Q: The target is single-stranded DNA-binding protein from Deinococcus.

Target sequence: MRGSISGHVARIQVQSDRNLTVVSLTGLTGNGQDDEHPFIQNIRFEGPRQKLLEGLAVGDCAFVEVLFTYAQWKTDAGEERSQNFMFGQTLYRTAPEQVIQKDGYVCPLHCVNEIRLRVRLVKDPSFKVQRGKRLCEARVACSDQGESHFYNLTAWHDLADALAKGQKGDTLMVTVKARKEKWTDLKGEHWRDHIEVRSLCRSPKSLQQGRLAQAGD

Starting minibinder sequence: QPLSELEKEFFIDDLAEAGEGAVVLQVVADAIARRLERRGRPELAASFKELRKRFPRIEDPFGVLSMLMTLARNGQFAQLKQILNSVLAQNQ

Folding the sequences together gives this model.
Amino acid sequence: MRGSISGHVARIQVQSDRNLTVVSLTGLTGNGQDDEHPFIQNIRFEGPRQKLLEGLAVGDCAFVEVLFTYAQWKTDAGEERSQNFMFGQTLYRTAPEQVIQKDGYVCPLHCVNEIRLRVRLVKDPSFKVQRGKRLCEARVACSDQGESHFYNLTAWHDLADALAKGQKGDTLMVTVKARKEKWTDLKGEHWRDHIEVRSLCRSPKSLQQGRLAQAGD
Amino acid sequence: QPLSELEKEFFIDDLAEAGEGAVVLQVVADAIARRLERRGRPELAASFKELRKRFPRIEDPFGVLSMLMTLARNGQFAQLKQILNSVLAQNQ
Repeated sequence: MRGSISGHVARIQVQSDRNLTVVSLTGLTGNGQDDEHPFIQNIRFEGPRQKLLEGLAVGDCAFVEVLFTYAQWKTDAGEERSQNFMFGQTLYRTAPEQVIQKDGYVCPLHCVNEIRLRVRLVKDPSFKVQRGKRLCEARVACSDQGESHFYNLTAWHDLADALAKGQKGDTLMVTVKARKEKWTDLKGEHWRDHIEVRSLCRSPKSLQQGRLAQAGD
Repeated sequence: QPLSELEKEFFIDDLAEAGEGAVVLQVVADAIARRLERRGRPELAASFKELRKRFPRIEDPFGVLSMLMTLARNGQFAQLKQILNSVLAQNQ
């Protein structure tokens, strides 16, 4: 699944033993008002893709096309673990018009943070009103090379109403904003993926069959 | 019914996964250029026509198109112009 991420280069971590470099992008998709939280995205550049990073430095801004993927494994205790990964495919430098600092991050405004997902509802969505705001949560799956990938989506306001019309087994095309959330408790720091719906359509079967017919216009 | 802009981006993703040939890239770029003309952005459309000539030298041409489509759909034309000019400058 492909996506587009833009932001400030906060960190470049070379892992020569893995033929890998990790670039951390930070930013805001809006203007940083009210309750908007900065995102952090770690993007992996493997093997020859590392040439895209030549001349890139901390403090630069970049726009990256990524492959968004998922891995599962079991710990020695038999617990299942999973993690999302982003692999950089292209990179171009950018010059944002406005940059602010928020929550300890340097944040260009109006960054792109969009992943395109083609998914199926695993169960009926959960709609509720929380503090006067409409909220819909959905568990979704997609298949990649015979493996099932699972995500928890959150939608607000009008998108919550739209997502709530879905039923188990429905196929969706969505764009999402992905970020890492941190929280701290008595056991230390914890991280999770937060995946927010930004746009939504249902995937009609006739659309999939006719997709090449539209290429001319 | 015509494809929405989102549906067109999923179409580009499908072509990238399939490894489809240079002819499909030309058709997609031309469709974007025509849309930019209809939206009153003929200078960006002209740059897309130049981009079509550069596709054989671009390592991830579907990724470039995906970036530009995303920015166009979001109405982020200043960033679109910046990326497009950078692509053209780097792939002469």

A: All structures and effects on binding here are computed estimates, untested by experiment.

Q: What does E17L/R73P/Q76V do to the starting binder?

A: Predicted affinity falls sharply, and no reliable pose emerges. Originally, binder R73 forms a salt bridge with target E114, Q76 hydrogen-bonds to the target's H110 backbone, and E17 grazes target M1. Proline removes the charge at 73 and may distort helix 4, though its effect is not isolated.

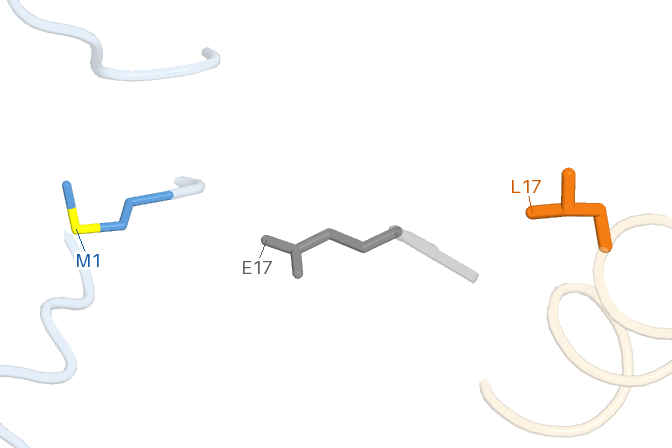
E17L is overlaid on the earlier pose near target M1, with the old side chain gray, the new one orange and the target blue. Here and below, any dashes link polar atoms that lie close in one sampled model; the text counts only contacts that most of the models share.

Q: How about V28L/V87W/N91I?

A: The calculation strongly disfavors it and cannot place the binder with confidence. In the starting design, V87 rests against target Y92, N91 brushes the same ring, and V28 has no lasting target contact. Tryptophan may be too bulky for the space valine fills.

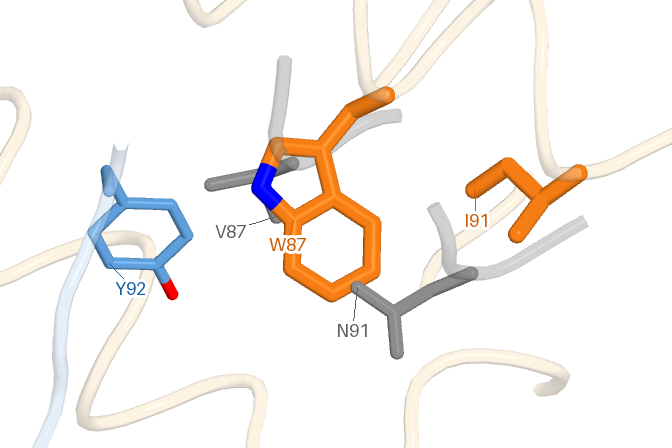
Binder edits V87W/N91I are shown with target Y92.

Q: And L3F/L15Q/I83F?

A: Predicted affinity drops steeply, leaving the pose uncertain. Beforehand, binder L3 lies against target L207 and I83 against target F63, so larger rings could crowd either spot. L15 makes no steady target contact, but a polar replacement might weaken the binder's own packing.

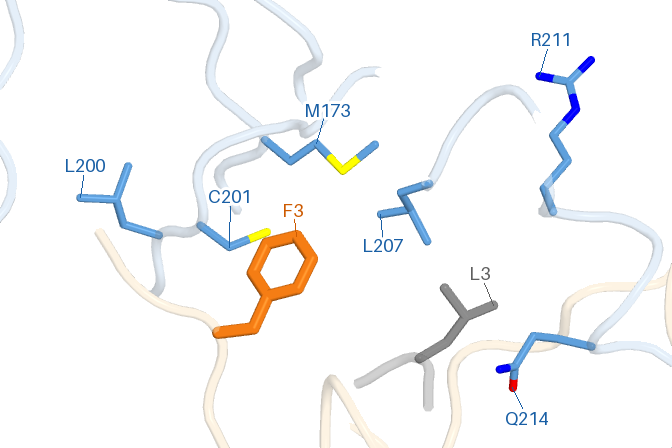
L3F is overlaid on the earlier pose near target M173, C201 and L207.

Q: What happens with D14N/R73T/Q79E?

A: It is heavily disfavored by the calculation, so the start remains the best design so far. There is no dependable new pose, but the edits neutralize the binder's side of the salt bridges from D14 to target R118 and from R73 to target E114. Glutamate also lacks the amide with which Q79 probably donates its hydrogen bond to the target's H110 backbone.

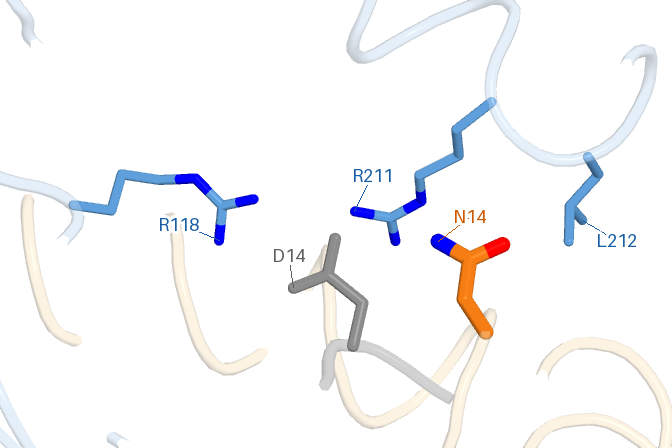
D14N is overlaid on the earlier pose beside target R118, R211 and L212.

Q: How does E9D/G63N/N74R fare?

A: Predicted affinity rises, making this the best design so far. In helix 4, N63 hydrogen-bonds to target R2 and touches target T90, where glycine offered little. R74 turns a hydrogen bond with target E114 into a salt bridge and leans on target V112.

These gains may outweigh the losses: the shorter D9 gives up the bridge to target R116, and binder F11 leaves target L212. Binder D60 also switches its bridge from target R2 to R49, which binder E59 releases.

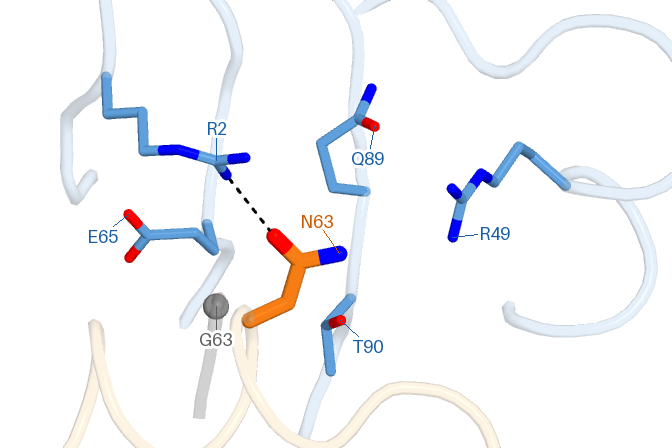
G63N is shown among target R2, E65 and T90.

Q: With those edits carried forward, what about L6T/V87A/Q92P?

A: A large fall in predicted affinity follows, with no trustworthy pose. Binder L6 had nestled against target T175, S199 and C201, and V87 against target Y92, while Q92 had no stable partner. Smaller side chains at 6 and 87 plausibly leave those surfaces poorly covered.

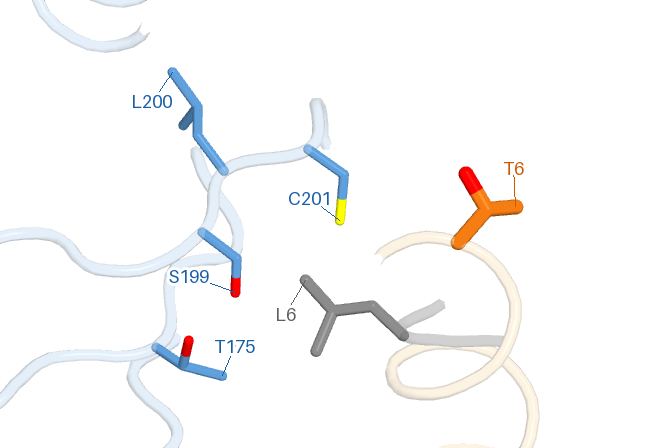
L6T is overlaid on the earlier pose near target T175, S199 and C201.

Q: What comes of F10V/R73K/Q82T?

A: The calculation disfavors it by a wide margin, and the binding geometry is unresolved. Binder F10, in helix 1, had spread across target R116, L117, R118, M173 and V174, a patch valine probably cannot span. Lysine keeps the charge that paired with target E114, but threonine may be too short to keep Q82's hydrogen bond to the target's A95 backbone.

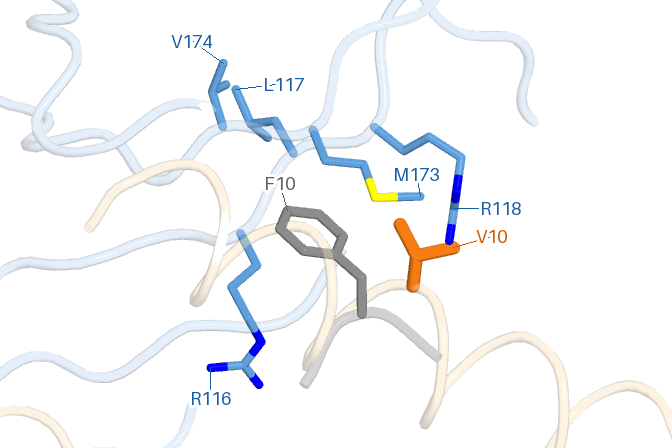
F10V is overlaid on the earlier pose against target R116, R118 and M173.

Q: And F10L/D13S/Q76I?

A: Again predicted affinity plunges without a convincing pose. The edits remove the ring at 10, the charge pairing binder D13 with target R116, and the amide linking Q76 to the target's H110 backbone. Both F10 trials suggest that a broad aromatic face matters, although neither isolates it.

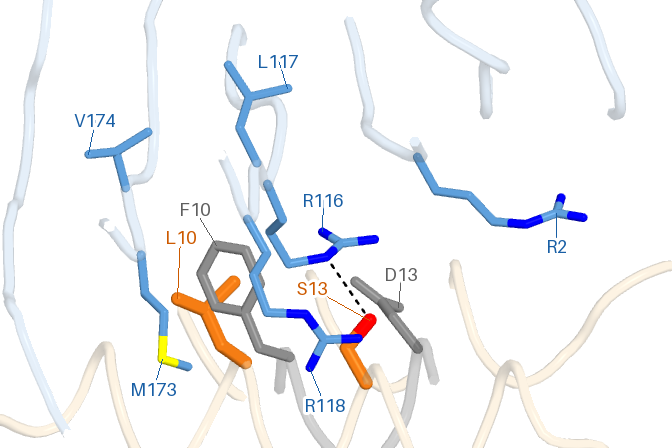
F10L/D13S is shown with target R2, R116, R118 and M173.

Q: What is the result of S66Q/L71Y/V87S?

A: It is strongly disfavored in the calculation, and its contacts cannot be read reliably. Previously, binder S66 hydrogen-bonds to target E65 and R116, while L71 and V87 meet the target's F63 and Y92 rings respectively. Larger residues on helix 4 may crowd the interface, and serine at 87 offers little nonpolar surface.

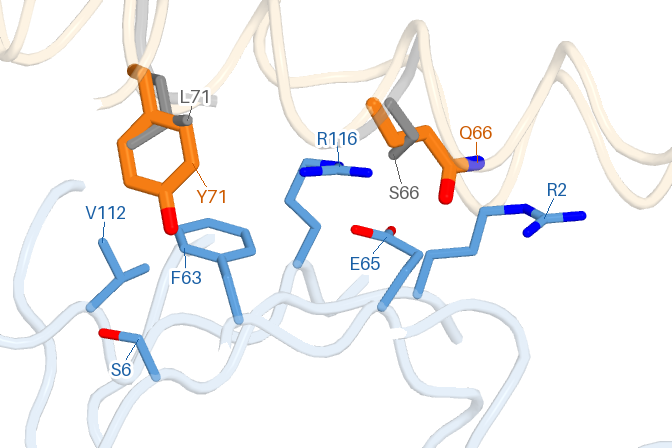
S66Q/L71Y is overlaid on the earlier pose near target F63, E65 and R116.

Q: How does E43D/T70V/S86Q compare?

A: The calculation favors it, and it becomes the best design so far. In helix 5, the longer Q86 keeps contact with target Y92 and adds a hydrogen bond to the target's R93 backbone, a plausible source of the gain. Binder Q82 and I83 also settle against target A95 and T94 respectively. V70 gives up threonine's hydrogen bonds to target S4 and R116, and position 43 stays off the interface.

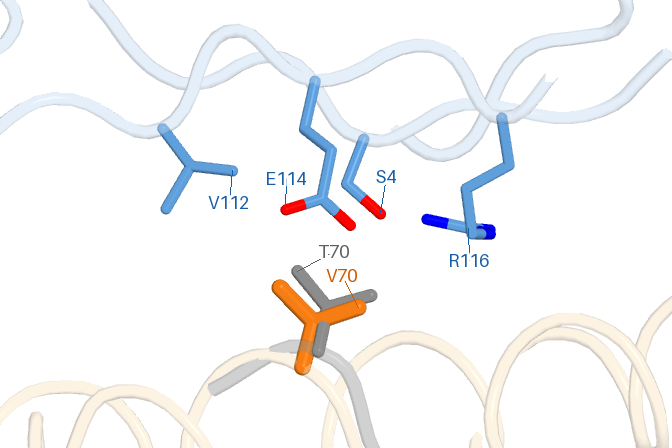
T70V is shown with target S4, V112, E114 and R116.

Q: Building on that, what does A16Y/E17D/D60E do?

A: Predicted affinity rises, and all three edits are kept. Binder positions 16 and 17 had only skimmed the target; now Y16 lies against target R2 and D17 forms a salt bridge with it. A ring and a carboxylate both suit arginine's flat, positive tip, which may explain the gain. E60 preserves the bridge to target R49.

Elsewhere, binder D9, M67 and V70 gain packing, while N63 and S66 lose hydrogen bonds to target R2 and R116 respectively, and R73 loses its bridge to target E114.

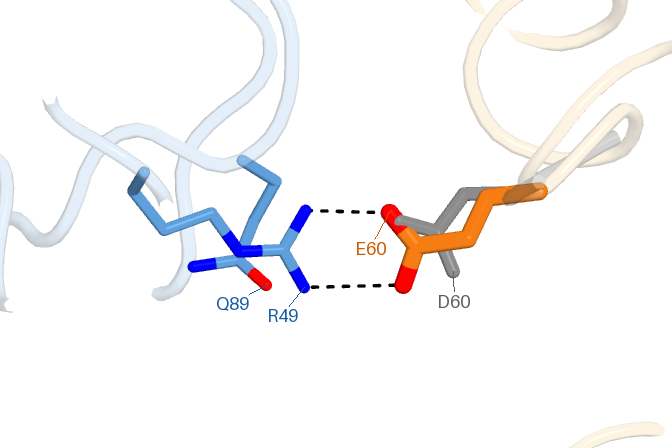
D60E is shown beside target R49 and Q89.

Q: What about E7D/D13L/Q86M?

A: Here predicted affinity falls, so the edits are dropped. L13 cannot keep aspartate's bridge to target R116, and M86 stays on target Y92 but loses the hydrogen bond to the R93 backbone. D7 trades target S206 and L207 for C201. The lost polar pairings may be responsible, but the pose also shifts, taking binder F10 off target L117 and restoring binder R73's bridge to target E114.

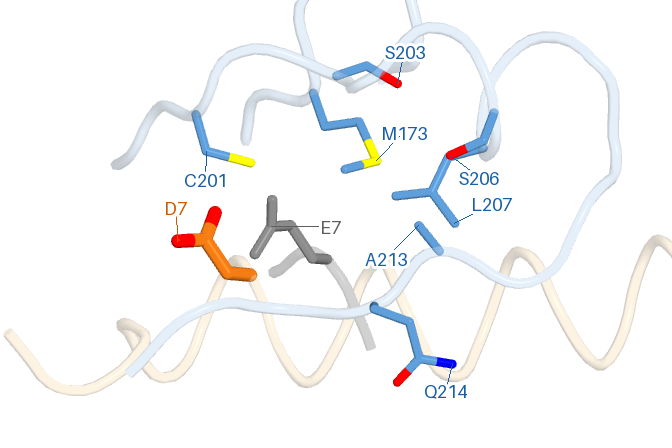
E7D is shown near target C201, S206 and L207.

Q: And Q82K/Q86G/Q90L?

A: The calculation disfavors this trial heavily and yields no credible pose. Binder Q82 and Q86 had hydrogen-bonded to the target backbone at A95 and R93, while Q90 hardly reached target Y92. Losing those bonds could loosen helix 5, and glycine may destabilize the helix itself.

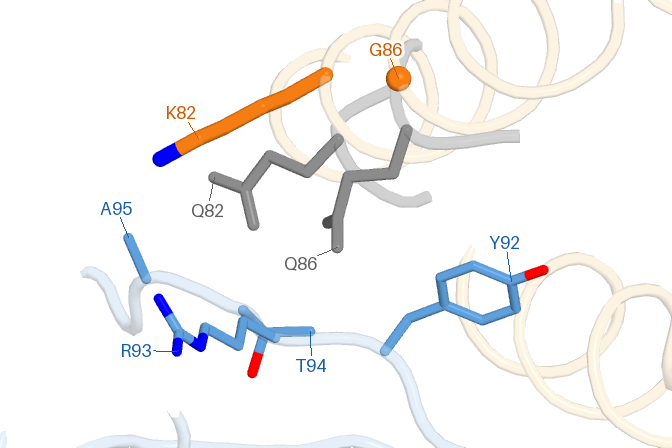
Q82K/Q86G is overlaid on the earlier pose along target Y92 to A95.

Q: What happens with F48V/M69R/K81E?

A: Predicted affinity rises, giving a new best design so far. None of these positions steadily touches the target before or after, so direct contacts do not explain the result. Elsewhere, binder F62 replaces Y16 against target R2, R73 regains its bridge to target E114, and S66 loses its hydrogen bond to target E65. An adjustment within the binder is one possibility.

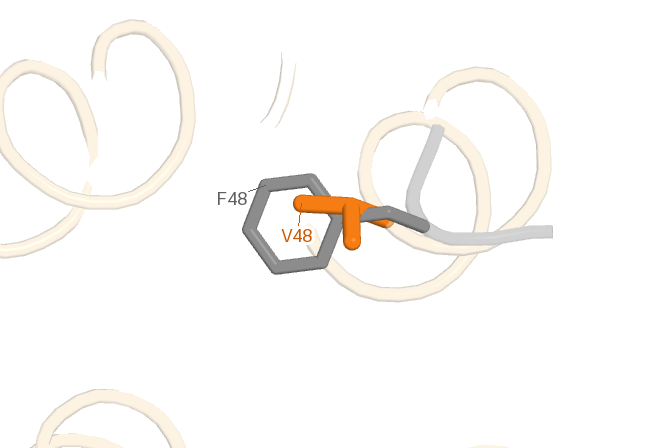
F48V is shown with no target residue close enough to draw.

Q: How does D14T/N63M/R74E fare?

A: It is disfavored by the calculation and set aside. T14 loses the bridge to target R118, and M63 still touches target T90 but no longer hydrogen-bonds to it. Binder R74 had paired with target E114, covered V112 and bonded to the H110 and C111 backbone; E74 instead puts a negative charge beside E114. Repulsion and lost pairings probably both contribute.

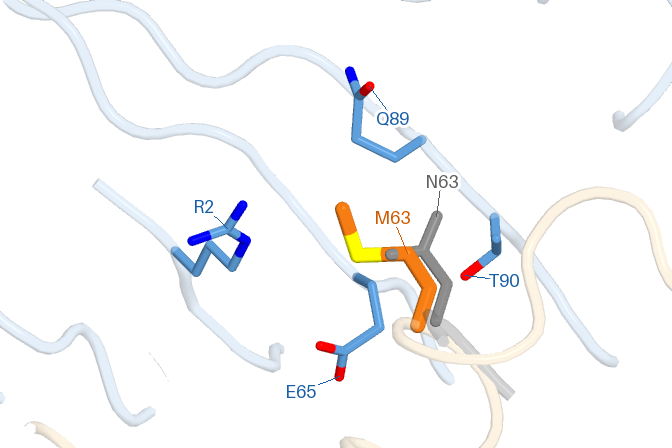
N63M is shown among target R2, E65, Q89 and T90.

Q: Which design is best overall?

A: The one combining E9D/G63N/N74R, E43D/T70V/S86Q, A16Y/E17D/D60E and F48V/M69R/K81E. The calculation favors it greatly over the start and models its interface with confidence.

Final sequence: QPLSELEKDFFIDDLYDAGEGAVVLQVVADAIARRLERRGRPDLAASVKELRKRFPRIEEPFNVLSMLRVLARRGQFAQLEQILNQVLAQNQ

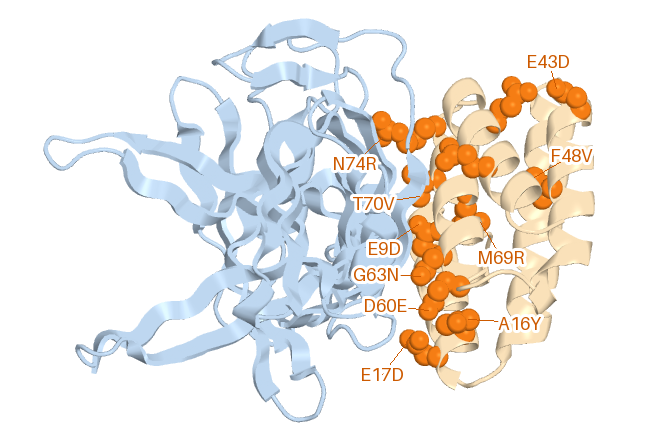
The final complex shows the target in pale blue and the binder in pale orange, with side chains that differ from the start as orange spheres.

Q: What does this target want from a binder?

A: Because the edits come in groups, preferences at single positions are inferences. The predictions favor nonpolar packing in two areas. On helix 1, leucine at 6 and phenylalanine at 10 cover the target around C201, M173 and L117. On helices 4 and 5, binder V64, M67, V70, L71, I83 and V87 cover the region of target F63 and Y92.

Around these, the predictions favor complementary charges: acids at binder 13, 14, 17 and 60 facing target R116, R118, R2 and R49 respectively, and arginines at 73 and 74 near target E114. They also favor amides, with asparagine at 63 bonding to target T90 and glutamines at 76, 82 and 86 reaching the target backbone.

The modelled results argue against shrinking binder 6 or 10, replacing valine at 87 with something much larger or smaller, removing the acids at 13 and 14 or the backbone-binding glutamines, placing an acid at 74, and putting proline or glycine into the contacting helices.